The target here is a DUF4242 domain-containing protein from bacteria, and the starting binder is a 90-residue helical minibinder. Every structure below is a computed model, and every change in binding is a prediction that no experiment has checked.

Target sequence: MPRYVVERDLPDAGKLSSSDLQGISQKSCDVLEQLGPKVQWVESYVTDDKVYCVYISPDETLIRKHAELGEFPVTSIKEVKTIIDPTTAE

Starting design: SMSLRELIREYIEVAEEYVKIARKRSEEAKKRRKELKARLEELSEEIYEKMVEEGMSVKERHKYDPRAAFGDGPAALMKRAIAELKKYLA

The predicted pose of the binder on its target:
């Protein structure tokens, strides 16, 4: 099943408190329960003003619907074609 | 049909063999890795379906889902998935 990286512009994302992040995460989980099990949230990387989210989904449509229902911004959605790490050099 | 625990045990066994031979270059090793990877893909889908059938929440599925821990990634990512799945069995 395809994997996607979603870029989100979120000013001051790096200043969000643990409580803020818990609330955002709970809202994401609630939307995922509503959408059904085909879309999976893997993890997110929170930087100063951006969030990069990784999903497994059959297509972009469910990822966009998750963002619409959760009111999460979407700057871009890119399909992951391959994954590399240091062992790829071997 | 196999239980979730039985599926996870088999996944771990297959994944550990894959890791053992991940860097071997013989034609026999290449063929075996292809077989092991195909089996891991089958097992990962069965595991996810079984988690859904058992009513596991989004958070519970995320914790132990081998698809969330790694996709078709390198052996290093597979070692991480093995470690998480062993915690489920503990």
């Amino acid at each position: 099943m395809p994997r996607y990286v979603v870029e989100r512009d979120l000013p001051d994302a790096g200043k969000l408190s643990s409580s803020d992040l818990q609330g955002i995460s709970q809202k994401s989980c609630d939307v995922l329960e509503q959408l059904g099990p085909k879309v999976q949230w893997v993890e997110s990387y929170v930087t100063d003003d951006k969030v990069y989210c990784v999903y497994i989904s059959p297509d972009e449509t469910l990822i966009r619907k998750h963002a619409e229902l959760g009111e999460f911004p979407v700057t871009s959605i890119k399909e992951v074609k391959t994954i590399i790490d240091p062992t790829t050099a071997e | 049909s196999m239980s979730l625990r039985e599926l996870i045990r088999e996944y771990i066994e297959v994944a550990e063999e894959y890791v053992k031979i991940a860097r071997k270059r013989s034609e026999e090793a290449k063929k075996r890795r292809k077989e092991l990877k195909a089996r891991l893909e089958e097992l990962s889908e069965e595991i996810y379906e079984k988690m859904v059938e058992e009513g596991m929440s989004v958070k519970e599925r995320h914790k132990y889902d081998p698809r969330a821990a790694f996709g078709d990634g390198p052996a290093a990512l597979m070692k991480r998935a093995i470690a998480e799945l062993k915690k489920y069995l503990a």

In the starting model, the binder lays its second and third helices, and the loop after them, against the target. From helix 2, Tyr48 packs on the target's Pro37 and Gln40 and hydrogen-bonds to the backbone of Pro37, while Val52 also rests on Pro37. From helix 3, Val58 packs on the target's Leu32 and Glu33, and its backbone hydrogen-bonds to Glu33. Lys59 reaches target Gln26 and Cys29, and His62 packs on Val42. In the loop, Asp65 and Arg67 both hydrogen-bond to target Gln40, Arg67 also packs on Ile56, and Pro74 sits against Asp85. That starting design is the first baseline.

The first variant carried Val52Ala + Leu85Thr. Here's my read on the pair: probably a gain in affinity, of moderate size. Position 52, on helix 2, packed on the target's Pro37 before and after, so the smaller alanine kept that contact. Position 85, on helix 4, had no steady target contact either way. Elsewhere, the binder's Glu49 gained a salt bridge with target Lys38 and Arg61 gained one with target Glu33, while Tyr48 lost its hydrogen bond to the Pro37 backbone. The new charge pairs may account for the gain, but the two mutations can't be separated. Both were carried into the new baseline.

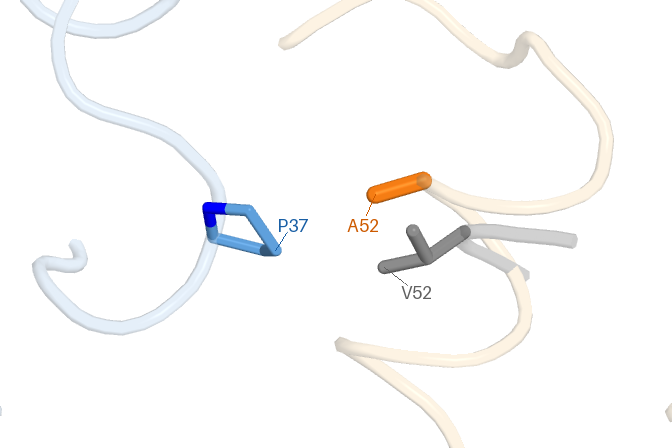
Close-up of Val52Ala near the target's Pro37, with the old side chain in gray, the new one in orange and the target in blue. These views use one predicted model apiece and draw its polar contacts as dashes; only those that persist from model to model count as bonds in the text.

Next came Phe70Ser, in the loop between helices 3 and 4. The predictions classify this mutant as affinity-neutral. Phe70 had packed on the target's Arg3 and Ile56, and the small, polar serine made no steady contact at all. Losing an aromatic ring would often cost something, so the ring was probably contributing little here. The baseline kept its phenylalanine.

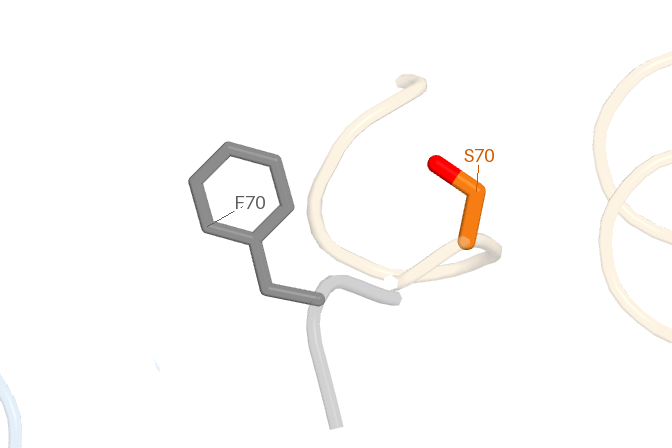
Close-up of Phe70Ser, with the old binder laid onto the new pose and no target residue close enough to be drawn.

Val58Lys changed a residue on helix 3. Following this mutation, the modelled binder–target complex showed severely impaired binding. In the baseline, Val58 packed on the target's Cys29, Leu32 and Glu33, with its backbone hydrogen-bonded to Glu33. With lysine, the model no longer settled on a reliable placement, so there are no new contacts to read. A likely reason is that a long, charged side chain suits this largely greasy spot poorly. The baseline stood.

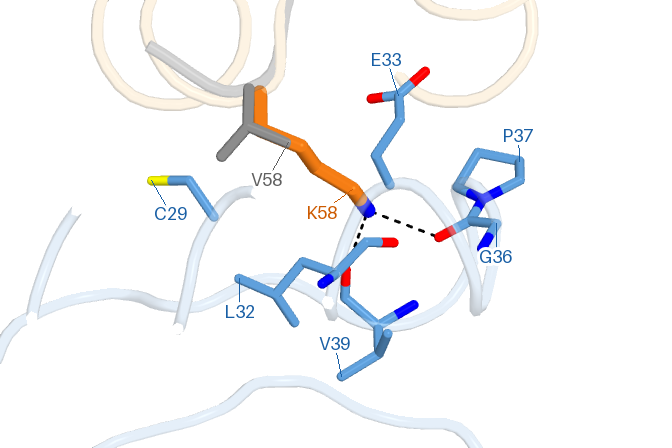
Close-up of Val58Lys, with the target's Cys29, Leu32, Glu33, Gly36, Pro37 and Val39.

Arg23Leu + Val58Leu returned to the same position with a greasy replacement. Introducing the pair into the binder sharply decreased its predicted affinity for the target. Arg23, in a loop, had only grazed target Glu90, whereas Val58 held the contacts just described. Again the pose could not be trusted. Leucine is bulkier than valine, which may matter in a snug spot, but Arg23Leu changed alongside it and could share the blame. Neither mutation was kept.

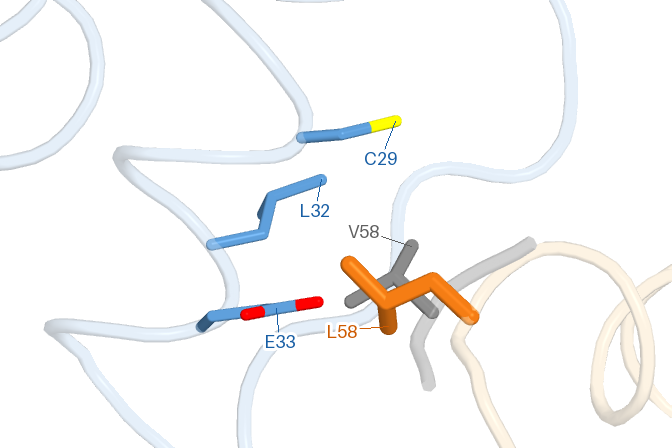
Close-up of Val58Leu, with the target's Cys29, Leu32 and Glu33.

Tyr11Phe + Glu84Lys altered helix 1 and helix 4, at positions with no steady target contact before or after. Against the target, the pair makes for a much better binder, as predicted. The differences appeared elsewhere: Arg67 gained a hydrogen bond to the backbone of target Pro37, and Ala68 packed on Val42 while its backbone hydrogen-bonded to Arg3. Val58 lost its packing on Cys29. The contacts don't show how such distant mutations produced this, or which one mattered. Both joined the baseline.

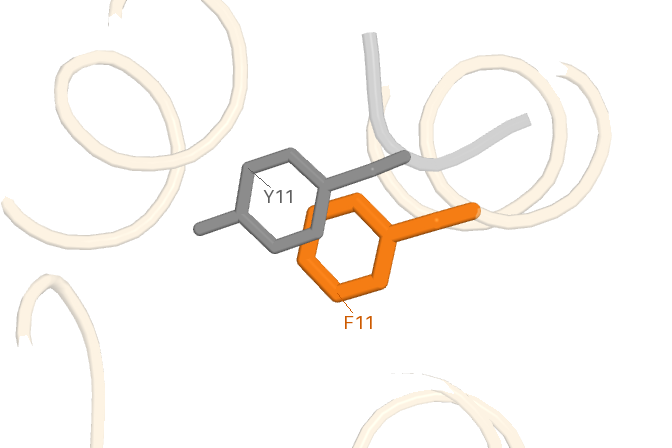
Close-up of Tyr11Phe, with no target residue close enough to be drawn.

Ala76Leu sits at the start of the binder's last helix. Here's my read: probably a loss in affinity, clear but not drastic. Both alanine and leucine only skimmed the target's Asp85 and Thr87, so the extra bulk earned no firm contact. Meanwhile Arg67 lost its hydrogen bond to the Pro37 backbone and Ala68 its packing on Val42. The larger side chain may have shifted the neighboring loop slightly. Alanine stayed in the baseline.

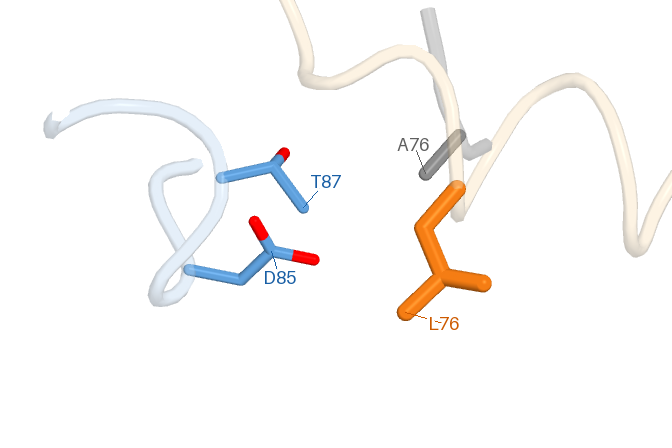
Close-up of Ala76Leu, with the target's Asp85 and Thr87.

Val58Ser + Arg61Asp changed two helix 3 residues that both met target Glu33, Val58 by packing and a backbone hydrogen bond, Arg61 by a salt bridge. The double mutant is classified, by prediction, as strongly affinity-reducing. No dependable pose emerged. Aspartate would put a negative charge where a positive one had paired with Glu33, and serine gives up valine's greasy surface. Either could hurt, and this variant can't divide the cost. The baseline was unchanged.

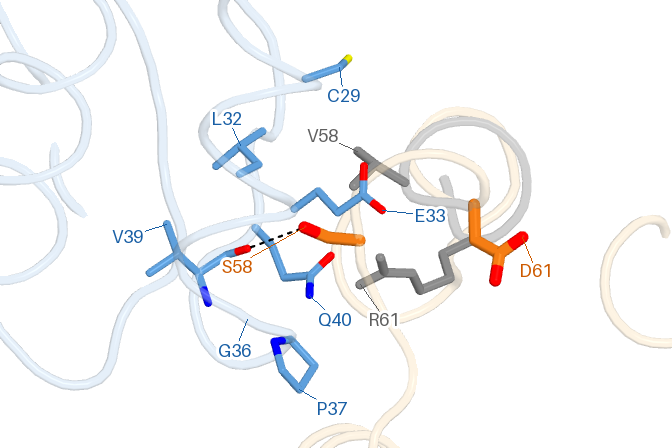
Close-up of Val58Ser + Arg61Asp, with the target's Cys29, Leu32, Glu33, Gly36, Pro37, Val39 and Gln40.

Arg61His tested the second of those positions alone. Following this mutation, the complex showed much poorer binding in the predictions. The salt bridge with target Glu33 disappeared, and His61 packed on Pro37 instead. Tyr48 swapped Gln40 for Lys38, Pro74 picked up Ile83, and Glu45 lost its contacts with Met1. Histidine is shorter than arginine and less reliably charged, so it is probably a weak partner for Glu33. Arginine remained.

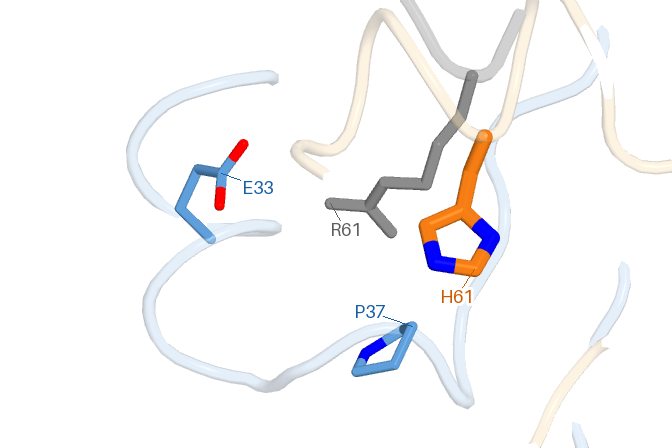
Close-up of Arg61His, with the target's Glu33 and Pro37.

Ser57Leu falls in the loop just before helix 3. Introducing it into the binder greatly decreased its predicted affinity for the target. Serine had made only glancing contact with target Glu33, and the leucine variant gave no pose worth interpreting. One plausible reading is that a bulky, greasy side chain is poorly placed beside a charged residue. The baseline kept Ser57.

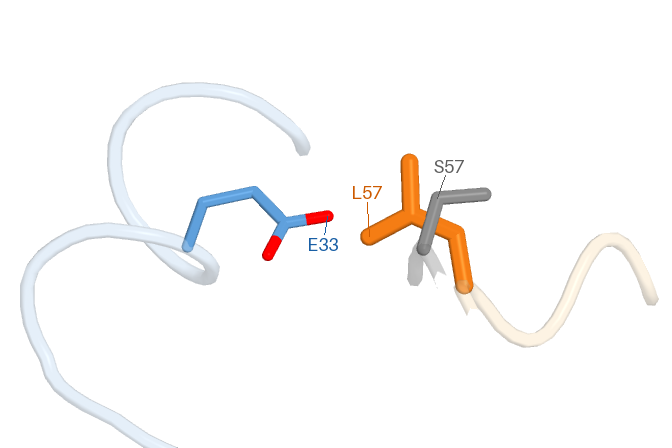
Close-up of Ser57Leu, laid onto the earlier design's pose, with the target's Glu33.

Tyr48Gln + Leu77Lys paired a helix 2 change with one on helix 4. Against the target, the two together make for a far worse binder, according to the predictions. Tyr48 had packed on Pro37 and Gln40, while Gln48 kept only Gln40. Leu77 traded its packing on target Ile83 for a lysine salt bridge with Asp85. Backbone hydrogen bonds from Ala68 to Arg3 and from Asp72 to Thr82 were also lost. Glutamine has no aromatic face to offer the proline, a likely part of the cost, though Leu77Lys may have added to it. Neither went forward.

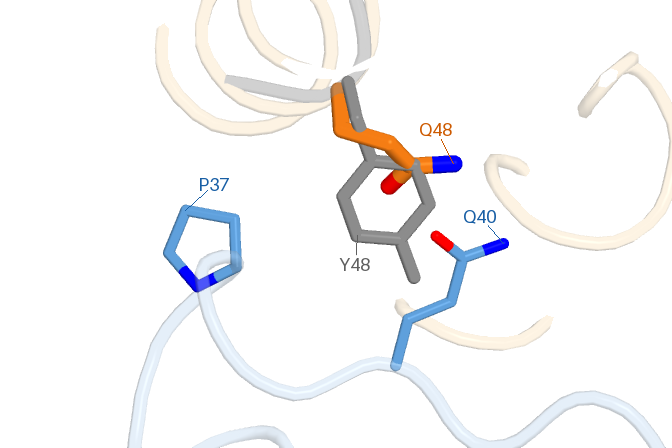
Close-up of Tyr48Gln, with the target's Pro37 and Gln40.

Ala68Leu enlarged a small side chain in the loop after helix 3. Here's my read: probably a loss in affinity, of moderate size. The listed contacts were the same before and after, namely a backbone hydrogen bond to target Arg3 and packing on Val42. They therefore don't explain the drop. Leucine's extra bulk may simply fit less comfortably. Alanine was retained.

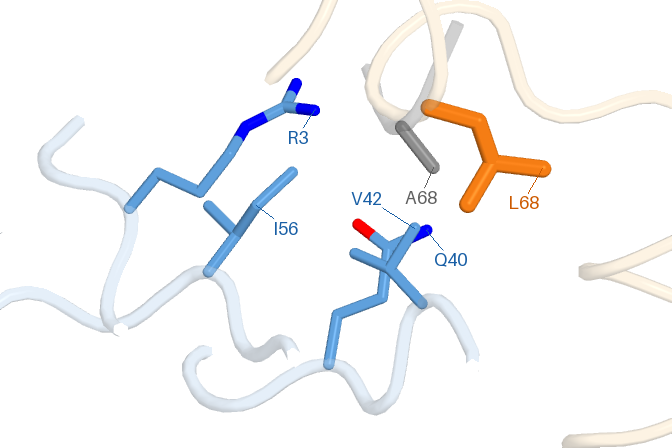
Close-up of Ala68Leu, with the target's Arg3, Gln40, Val42 and Ile56.

Tyr48Leu revisited helix 2 as a single mutation. The mutant is classified, again by prediction, as strongly affinity-reducing. Leu48 still packed on Pro37 but lost Gln40. Arg61 and Asp65 gained some packing, and Arg67 a hydrogen bond to the Lys38 backbone, but Glu45 lost Met1 and Glu49 lost its salt bridge with Lys38. Grease alone apparently doesn't replace the aromatic ring. Tyrosine stayed.

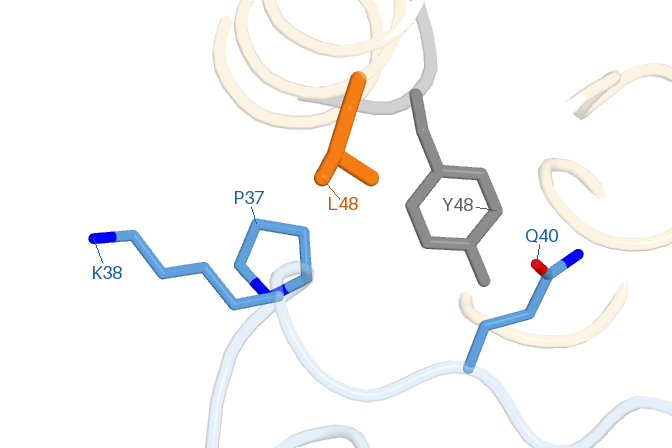
Close-up of Tyr48Leu, with the target's Pro37, Lys38 and Gln40.

Pro74Arg changed a loop residue near the far end of the target chain. Following this mutation, the modelled complex showed improved binding, by a clear margin. Proline had only packed on Asp85. Arginine formed a salt bridge with Asp85, hydrogen bonds to Thr87, Thr88 and the backbone of Ile83, and packing on Thr88. Ala76 also came to pack on Thr87. Some contacts went, including Glu45's hydrogen bond to the Met1 backbone and the backbone hydrogen bonds of Phe70 and Asp72. A long, positive side chain beside an acidic residue is the likely source of the gain. Arg74 entered the baseline.

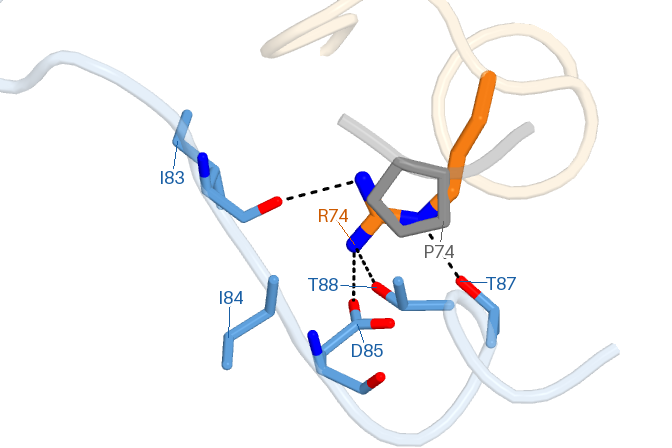
Close-up of Pro74Arg, with the target's Ile83, Ile84, Asp85, Thr87 and Thr88.

Asp65Ser + Arg67His altered two loop residues that both hydrogen-bonded to target Gln40. Introducing them together decreased the binder's predicted affinity for the target, to a moderate degree. Ser65 merely brushed Gln40, and His67 hovered near Gln40, Trp41, Val42 and Ile56 without Arg67's firm packing or its hydrogen bond to the Pro37 backbone. Both replacements are shorter, which may explain the weaker grip, but their effects can't be split. The originals stayed.

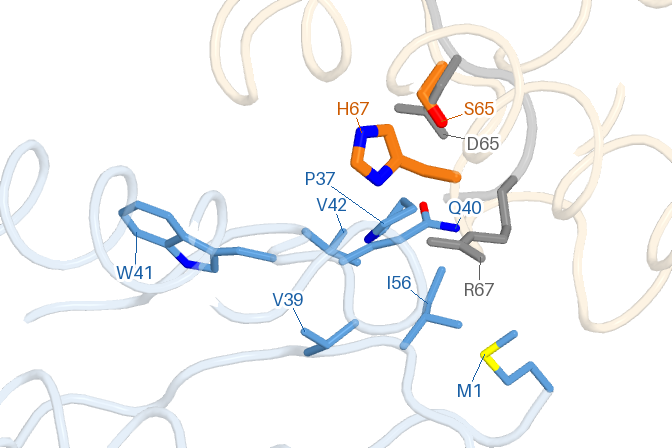
Close-up of Asp65Ser + Arg67His, with the target's Met1, Pro37, Val39, Gln40, Trp41, Val42 and Ile56.

Val58Tyr + Ala68His placed larger rings at two contact positions. Against the target, the pair makes for a much worse binder, as modelled. Val58 had packed on Leu32 and Glu33, and Ala68 on Val42, each with a backbone hydrogen bond as well, to Glu33 and Arg3 respectively. The variant's pose was too uncertain to compare. Added size at either position could be responsible. The baseline held.

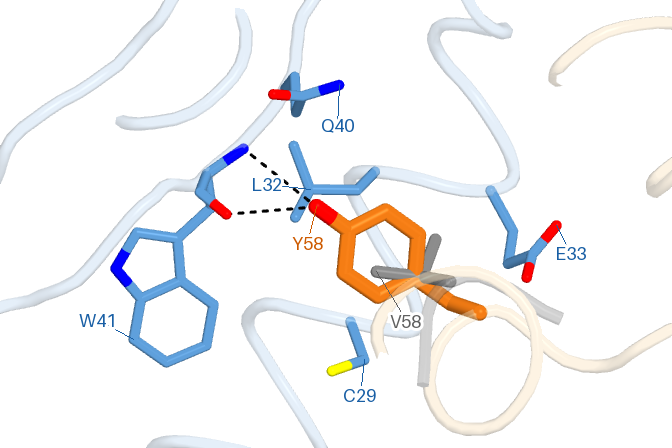
Close-up of Val58Tyr, with the target's Cys29, Leu32, Glu33, Gln40 and Trp41.

Tyr48Asn + Asp72Gly combined helix 2 with the loop before helix 4. Here's my read: probably a large loss in affinity. Asn48 only grazed Pro37 and Gln40, where tyrosine had packed firmly. Gly72 kept a faint touch on Ile83 but not on Thr82. Glu49 lost its contacts with Pro37 and Lys38, and Arg61 its salt bridge with Glu33. Asparagine is small and lacks a ring, so weaker packing is unsurprising, though Asp72Gly may have contributed. Neither was adopted.

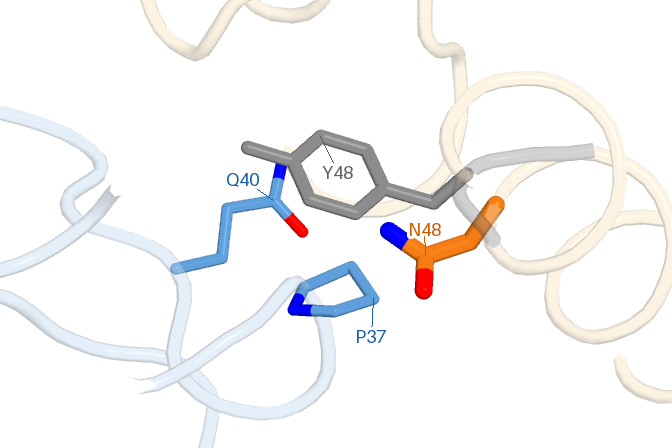
Close-up of Tyr48Asn, with the target's Pro37 and Gln40.

Val58Trp + His62Leu changed two helix 3 residues, the first packed on Leu32 and Glu33, the second just touching Val42. The predictions classify the double mutant as strongly affinity-reducing. No reliable pose came out of it. Tryptophan is much larger than valine, which may be too much for the space, but His62Leu was never modelled alone. Both were dropped.

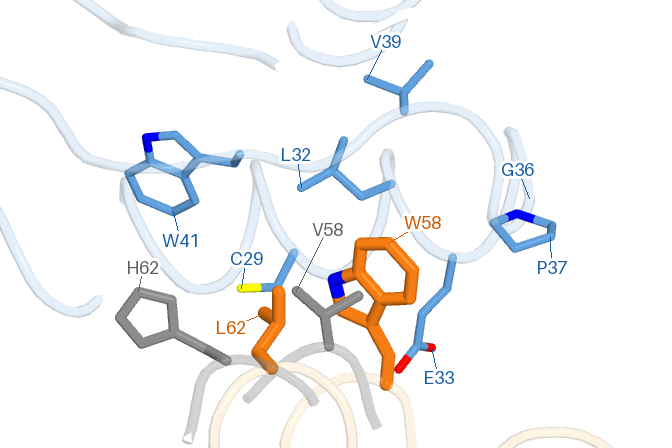
Close-up of Val58Trp + His62Leu, with the target's Cys29, Leu32, Glu33, Gly36, Pro37, Val39 and Trp41.

The best design overall is therefore the baseline set by Pro74Arg, which also carries Val52Ala, Leu85Thr, Tyr11Phe and Glu84Lys. It is predicted to bind far better than the starting design, and its modelled interface is confident.

Final design: SMSLRELIREFIEVAEEYVKIARKRSEEAKKRRKELKARLEELSEEIYEKMAEEGMSVKERHKYDPRAAFGDGRAALMKRAIAKTKKYLA

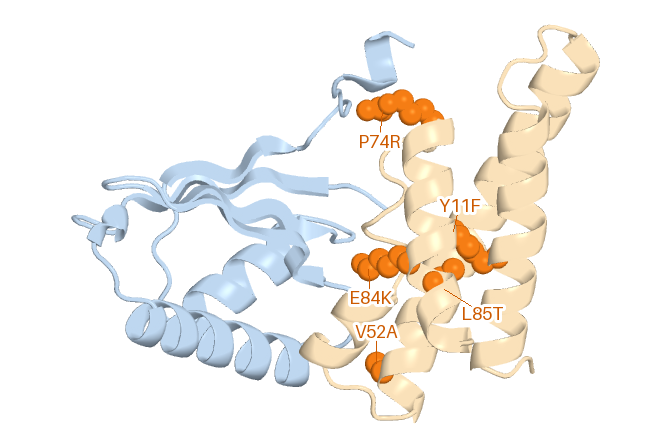
The whole final complex, with the target in pale blue, the binder in pale orange and the side chains that differ from the start as orange spheres.

What does this target want from a binder? The predictions favor an aromatic residue at 48, set against the target's Pro37 and Gln40: leucine alone was costly, and glutamine and asparagine did no better in company. At 58, beside Leu32 and Glu33, they favor valine. Lysine failed there by itself, and leucine, serine, tyrosine and tryptophan all fared badly, though each came with a second mutation.

Charge should complement the target. Arginine at 61 faces Glu33, and arginine at 74 faces Asp85, while Glu49 pairs with Lys38. Histidine at 61 was a poor substitute. Asp65 and Arg67 look worth keeping for their hydrogen bonds to Gln40, although they were only changed together.

Small side chains are favored at 57, 68 and 76, where leucine lowered predicted binding each time. Position 70 seems more forgiving, since serine matched phenylalanine. Finally, helix positions 11 and 84 touch nothing on the target, yet changing them together came with a large predicted gain. The contacts leave that unexplained, so it is better treated as an observation than as a rule.